How does a small protein grip a site where acidic side chains, polar groups and aromatic rings lie side by side, spread over helices, loops and the end of a chain? Every polar group it covers gives up water and needs a partner in return, while the rings offer surfaces for close packing. That is the problem posed by our target, a bacterial DUF7660 domain-containing protein.

The target sequence: MANNMELHELLDRVEDSATFLEFARALEKDKAANSGEWQNTTIEDFLESAISWAQSSDFGLRQGLEPSNPWQQFAVFLYCGKIYE

The starting minibinder, 93 residues long: DEERREFRERVEEELERYREKIEALGEPGREFVRILRENVDTVAEVAREHRIERGKPPRPYSLPTIILYLLDMFRDDPETARVLRAAFRAVLQ

This is the structural model for those sequences.
């Protein structure tokens, strides 16, 4: 099997449900393997952080996400659950 | 005050942690560092206010989060936003 793409590479290519699920699967594996690198480690903190990012950034549109690609908005939402503080 | 000094120290620690990735960007990386340092006190206040609104205590922020705050601050400045997005991608690699 060739190199697996990193989370940020998968995130950049999200454009439909299939690429979204590919990213979401990788995020699941990342939590299992690298839990100590996550800023938010409970379900509650994960959701609170993702929601706060979405509310404060107009679901990423204020940060350059495209309204024509809501799948990427959803993927960044999940990623912010990991990293957003 | 003491909170602002602590935030500035955290920013410098994070810049060192990601130094190689930022340097690999070349000129955009240098511009990102300039933007962050010029706005460090403003970003500290925005982050603090955002945490208070959420009912959350302050904590040491990672560089990716700091960049997301900067992107919100500079949403109406396309040239600055472009630099900030490049920095965000670089620190996630």
């Amino acid at each position: 099997m060739a190199n697996n793409m990193e989370l940020h590479e998968l995130l950049d290519r999200v454009e439909d449900s299939a690429t979204f699920l590919e990213f979401a699967r990788a995020l699941e594996k990342d939590k299992a393997a690298n839990s100590g690198e996550w800023q938010n480690t409970t379900i509650e903190d994960f959701l609170e952080s993702a929601i706060s990012w979405a509310q404060s950034s107009d679901f990423g549109l204020r940060q350059g996400l495209e309204p024509s690609n809501p799948w990427q908005q959803f993927a960044v939402f999940l990623y912010c659950g990991k990293i957003y503080e | 005050d003491e909170e602002r000094r602590e935030f500035r120290e955290r920013v410098e620690e994070e810049l060192e942690r990601y130094r190689e990735k930022i340097e690999a960007l070349g000129e955009p990386g240098r511009e990102f560092v300039r933007i962050l340092r010029e706005n460090v006190d403003t970003v500290a206040e925005v982050a603090r206010e955002h945490r208070i609104e959420r009912g959350k205590p302050p904590r040491p922020y990672s560089l990716p989060t700091i960049i997301l705050y900067l992107l919100d601050m500079f949403r109406d400045d396309p040239e600055t936003a472009r630099v900030l997005r490049a920095a965000f991608r670089a620190v996630l690699q």

All structures and binding outcomes here are computed predictions, and none comes from an experiment. Each mutant makes one swap in the binder and is compared with the running best, initially the starting design.

What happens with R54->F, when this helix 2 arginine forms a salt bridge with target E48 and hydrogen bonds to S52 and the E85 backbone? The mutant ranks far lower. It cannot be placed reliably on the target, plausibly because a phenyl ring supplies neither the charge nor the hydrogen bonds that this polar patch needs.

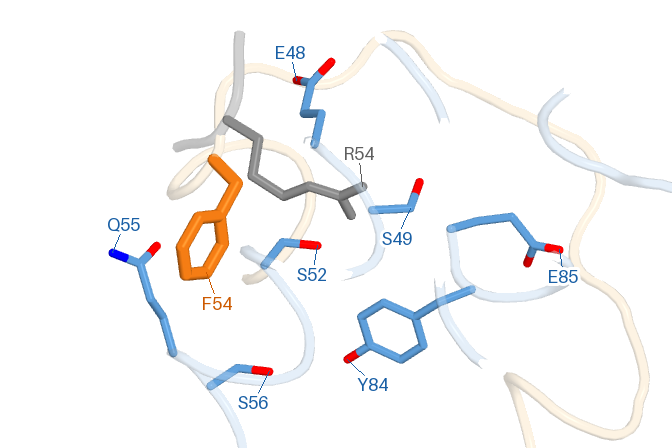
R54->F near target E48, S52 and E85, with the old side chain gray, the new one orange and target residues blue. These views use one predicted model apiece and draw its polar contacts as dashes; the text counts only contacts that most of the models share.

What about Y61->L, in a binder loop where tyrosine rests against target E85? Predicted binding is greatly improved, and this mutant becomes the running best. Leucine still touches E85, and binder T65 now meets target Y84, although binder R59 and Y69 lose contacts. The smaller side chain may let the loop settle better, but the contacts hardly explain so large a gain.

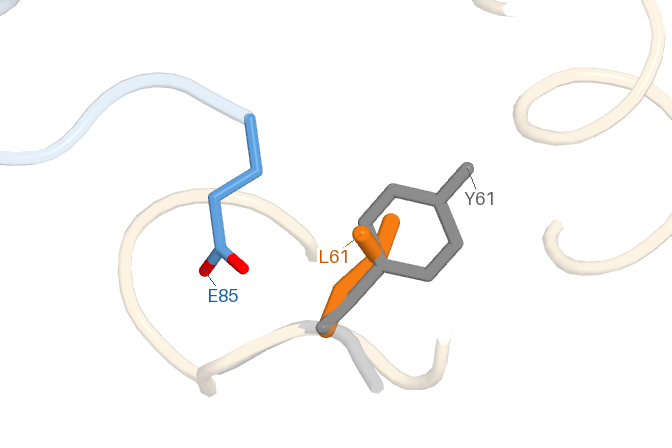
Y61->L beside target E85.

How does Y69->L fare in helix 3, where the tyrosine now only grazes target Y84 and E85? Predicted binding is essentially unchanged, and tyrosine stays. Leucine just brushes Y84, suggesting that the ring and its hydroxyl contribute little here.

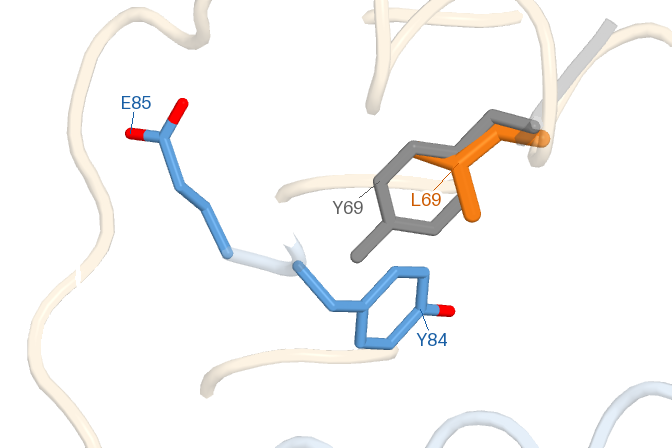
Y69->L beside target Y84 and E85.

Binder L68, also in helix 3, lies against target Q63 and Y84, with a hydrogen bond from its backbone to Q63. What does L68->A do? It is expected to reduce affinity sharply. Alanine keeps the backbone bond and the Y84 contact, but packing against Q63 disappears, and binder D72 loses its hold on Q63 too. Leucine probably helps position that glutamine.

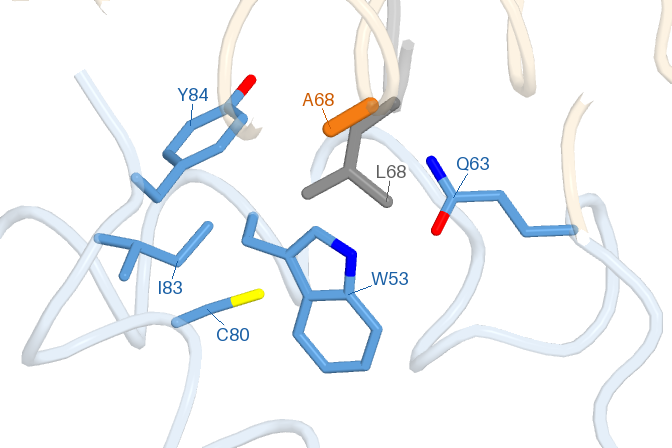
L68->A among target W53, Q63, C80, I83 and Y84.

Near the binder's tail, L92 sits against target H8 and Y79. Where does L92->F rank? Lower than the running best. Phenylalanine keeps both partners and also reaches target L7, L11 and F23, while binder T65 loses its bond to the E85 backbone. Fitting the ring may shift the binder at a cost that the added contacts do not repay.

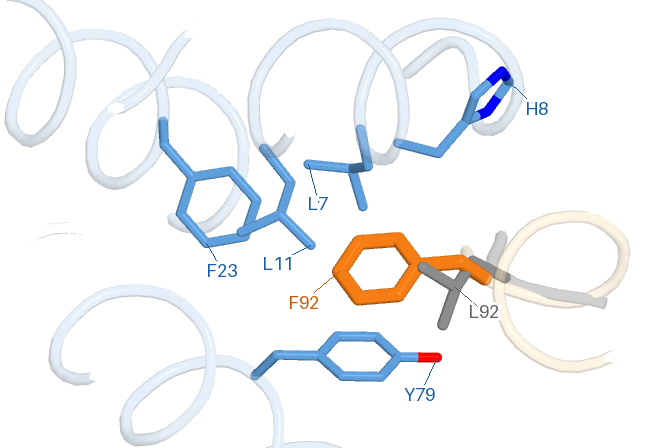
L92->F among target L7, H8, L11, F23 and Y79.

What follows from H50->W, at a helix 2 histidine that both touches and hydrogen bonds to target Y84? Predicted binding is greatly reduced. No dependable bound arrangement emerges, so we can only infer that the larger indole does not fit where histidine does.

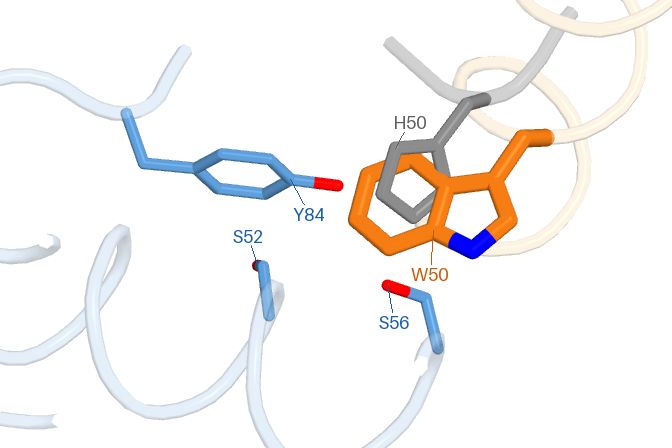
H50->W near target S52, S56 and Y84.

And P28->A, at a helix 2 proline with no lasting target contact? The mutant ranks about level, so proline is kept. Alanine makes no lasting contact either. Binder R54 and Y69 gain contacts with target Y84 and E85 respectively, apparently to little effect.

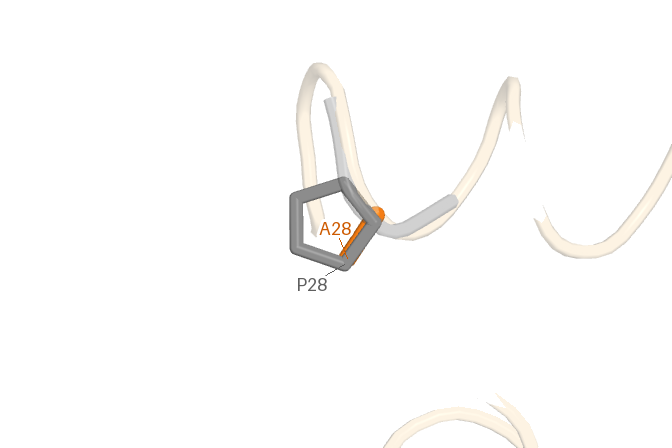
P28->A, with no target residue close enough to draw.

Loop residue S62 of the binder hydrogen bonds to target E85 through both backbone and side chain. What should we expect of S62->Y? It ranks far lower. Tyrosine turns instead to target G36, E37, W38 and Q39, and binder R51 and T65 lose their bonds to the E85 backbone. The bulky ring seems to disrupt the network around the target's last residue.

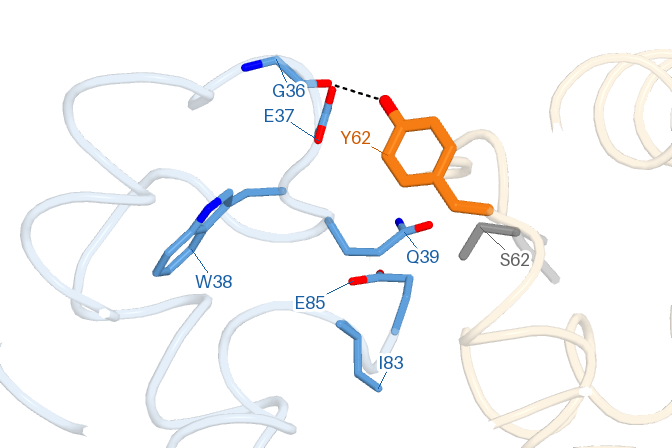
S62->Y with target G36, E37, W38, Q39 and E85.

How does R51->H compare, given that this helix 2 arginine hydrogen bonds to the backbone of target E85? Predicted binding is reduced. Yet histidine keeps that bond and lies against E85, and further contacts appear elsewhere. The contacts do not explain the drop, though losing positive charge beside an acidic residue may matter.

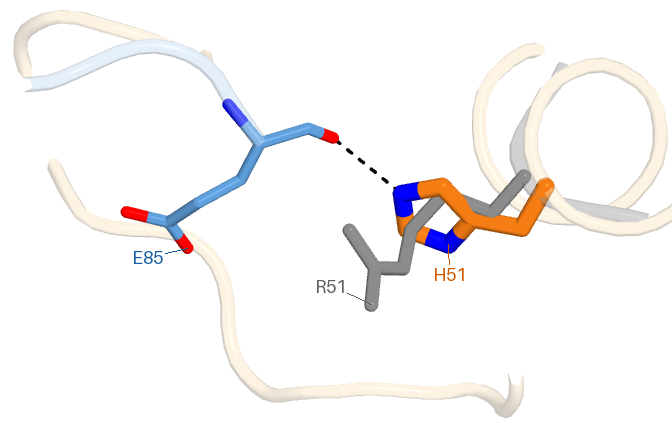
R51->H beside target E85.

Back at the binder leucine that touches target Q63 and Y84, what comes of L68->F? This mutant ranks far below the running best. The ring additionally reaches target W53, C80 and I83, but binder D72 lets go of Q63 and binder T65 leaves Y84. Since alanine also breaks the D72 contact, this position probably needs leucine's particular size and shape.

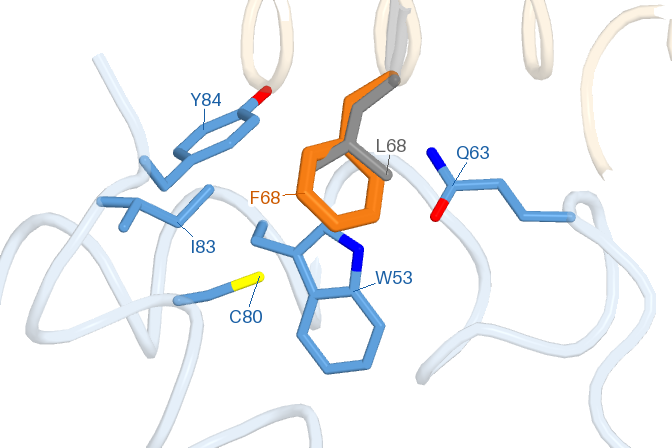
L68->F among target W53, Q63, C80, I83 and Y84.

What does Y69->K do at the tyrosine that skims target Y84 and E85? The swap is expected to reduce affinity greatly. Lysine does hydrogen bond to Y84 and the E85 backbone, so the contacts alone give no reason. With leucine tolerated here, one possibility is that these bonds cannot repay the cost of stripping water from a charged amine.

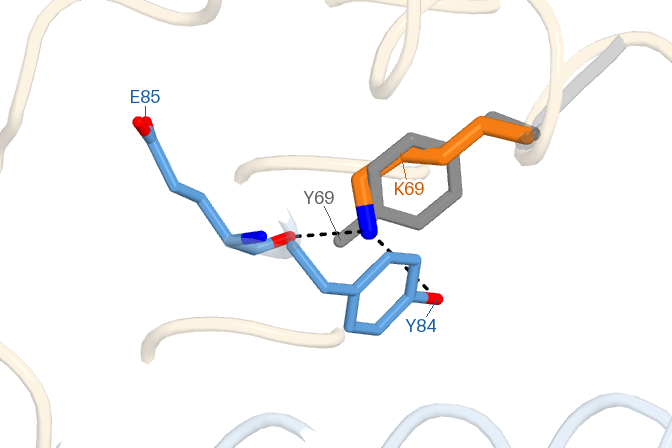
Y69->K beside target Y84 and E85.

In helix 3, binder T65 hydrogen bonds to the backbones of target I83 and E85 and nestles against Y84 and E85. How does T65->H turn out? Predicted binding is severely reduced. The model yields no trustworthy placement, perhaps because an imidazole is too large to sit so near the target's backbone.

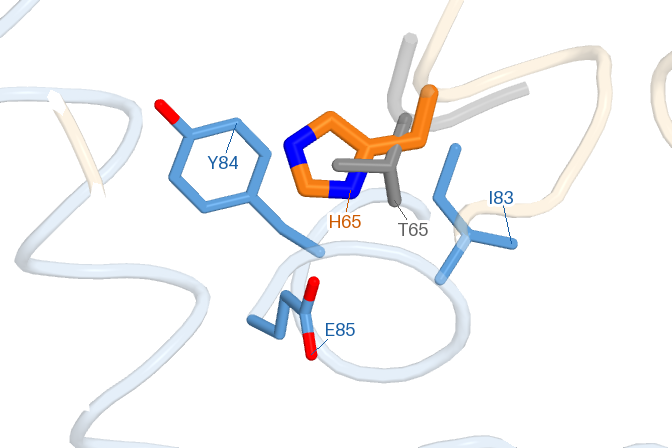
T65->H beside target I83, Y84 and E85.

What of R59->Y, at a loop arginine that lies against target E85 and forms a salt bridge with it? The mutant ranks lower. Tyrosine finds no stable partner on the target, and the lost charge pair likely outweighs the contacts gained by binder R51 and Y69.

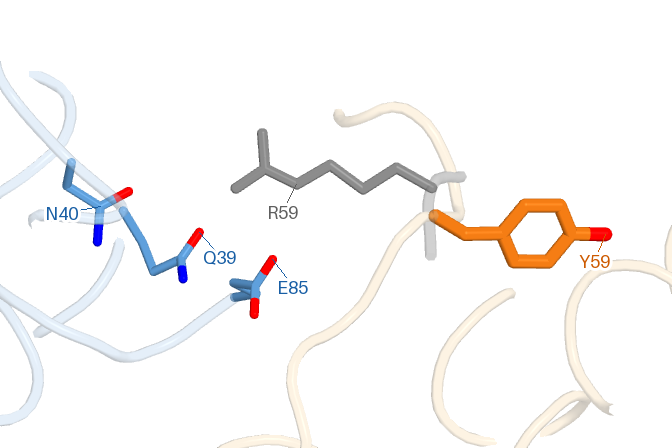
R59->Y near target Q39, N40 and E85.

Binder E3, in helix 1, has no persistent contact with the target. Where does E3->Y land? It ranks higher and becomes the running best. Tyrosine also stays out of contact, while binder Y69 gains packing against target Y84 and binder R59 loses its packing against E85. Any effect is presumably indirect, and these shifts do not clearly account for it.

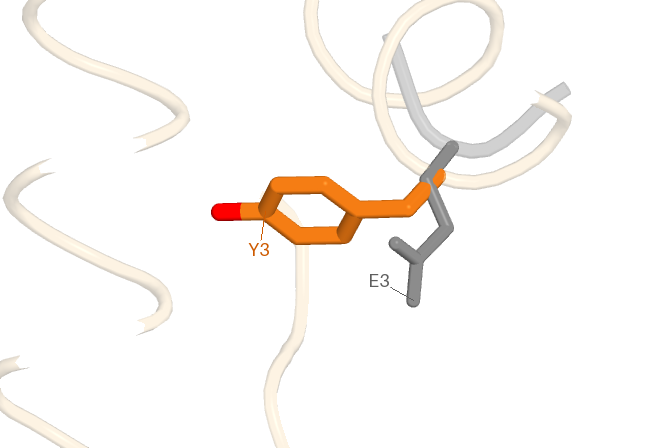
E3->Y, with no target residue close enough to draw.

What happens with R75->S, in a binder loop where arginine lies against target R62? The swap is expected to enhance affinity, and it is carried forward. Serine still touches R62, and the backbone of binder D72 gains a hydrogen bond to it. Relief of repulsion between two positive charges is the likely reason.

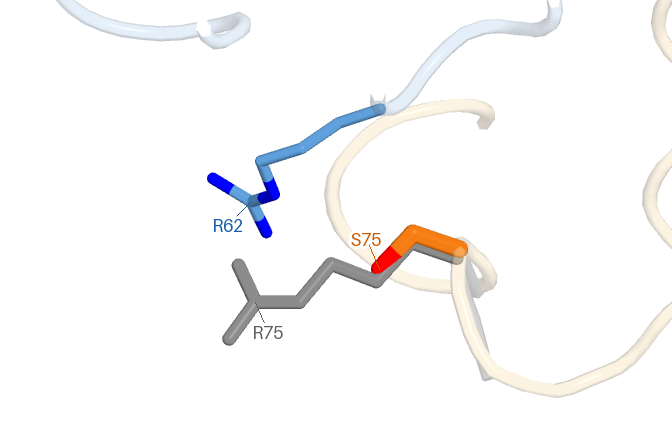
R75->S beside target R62.

How does R54->T fare, replacing the arginine that engages target E48, S52 and the E85 backbone? Predicted binding is reduced. Threonine scarcely reaches E48 and S52, and binder K56 loses its salt bridge to target D45. Taken with the phenylalanine mutant, this suggests a need for arginine's combination of reach, charge and hydrogen bonding.

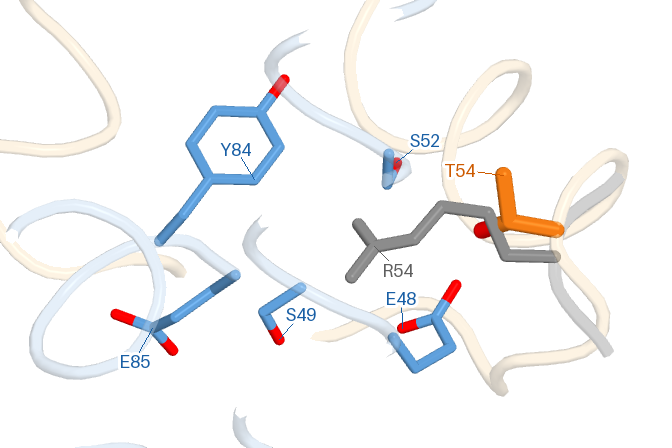
R54->T near target E48, S52 and E85.

And T65->S, at the threonine that bonds to the target's I83 and E85 backbones and touches Y84? The ranking is about the same, so threonine remains. Serine keeps the bond and packing with E85, though the I83 and Y84 contacts go, as does binder Y69's bond to E85. Set against histidine, this suggests that a small hydroxyl side chain is what counts.

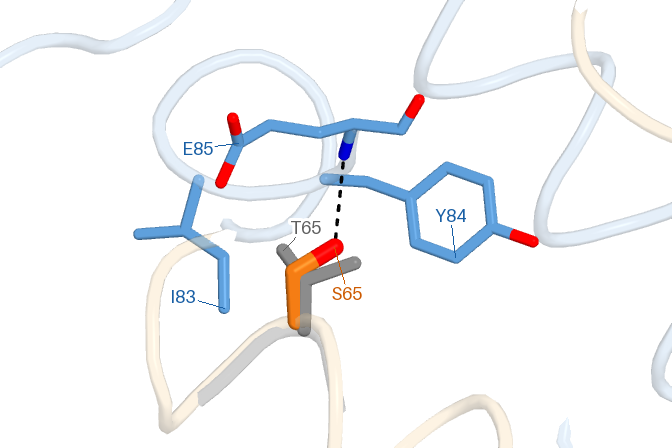
T65->S beside target I83, Y84 and E85.

The best design overall carries Y61->L, E3->Y and R75->S, ranks far higher than the start, and has a confidently predicted interface: DEYRREFRERVEEELERYREKIEALGEPGREFVRILRENVDTVAEVAREHRIERGKPPRPLSLPTIILYLLDMFSDDPETARVLRAAFRAVLQ

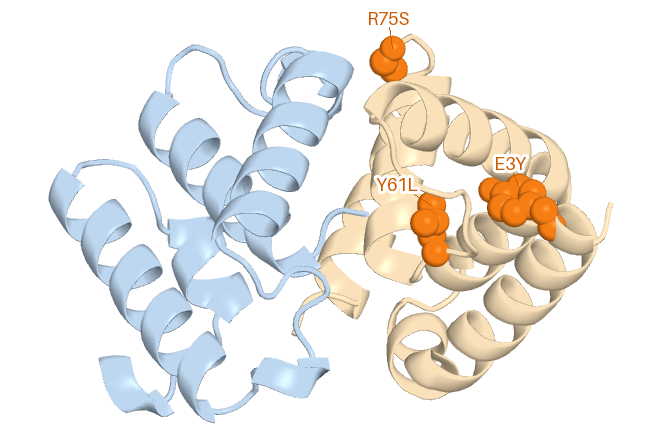
The whole final complex, with the target pale blue, the binder pale orange and the side chains that differ from the start as orange spheres.

So what does this target want? The predictions favor a binder that surrounds target Y84 and E85 with closely fitted polar groups: histidine at binder position 50, arginines at 51, 54 and 59, serine at 62, and threonine or serine at 65. Binder R54 and K56 also meet the target's acidic patch at E48 and D45. Leucine is favored over the alternatives tried at binder positions 61, 68 and 92, and at 68 it appears to support the contact between binder D72 and target Q63. Position 69 accepts tyrosine or leucine, a small neutral residue suits 75, and tyrosine at 3 helps for reasons that remain unclear.

The predictions disfavor larger rings at the snug positions, shrinking binder L68 to alanine, removing the arginines that face acidic groups, and placing positive charge at binder position 69 or beside target R62. Extra contacts alone are a poor guide, since several mutants gain them and still rank lower.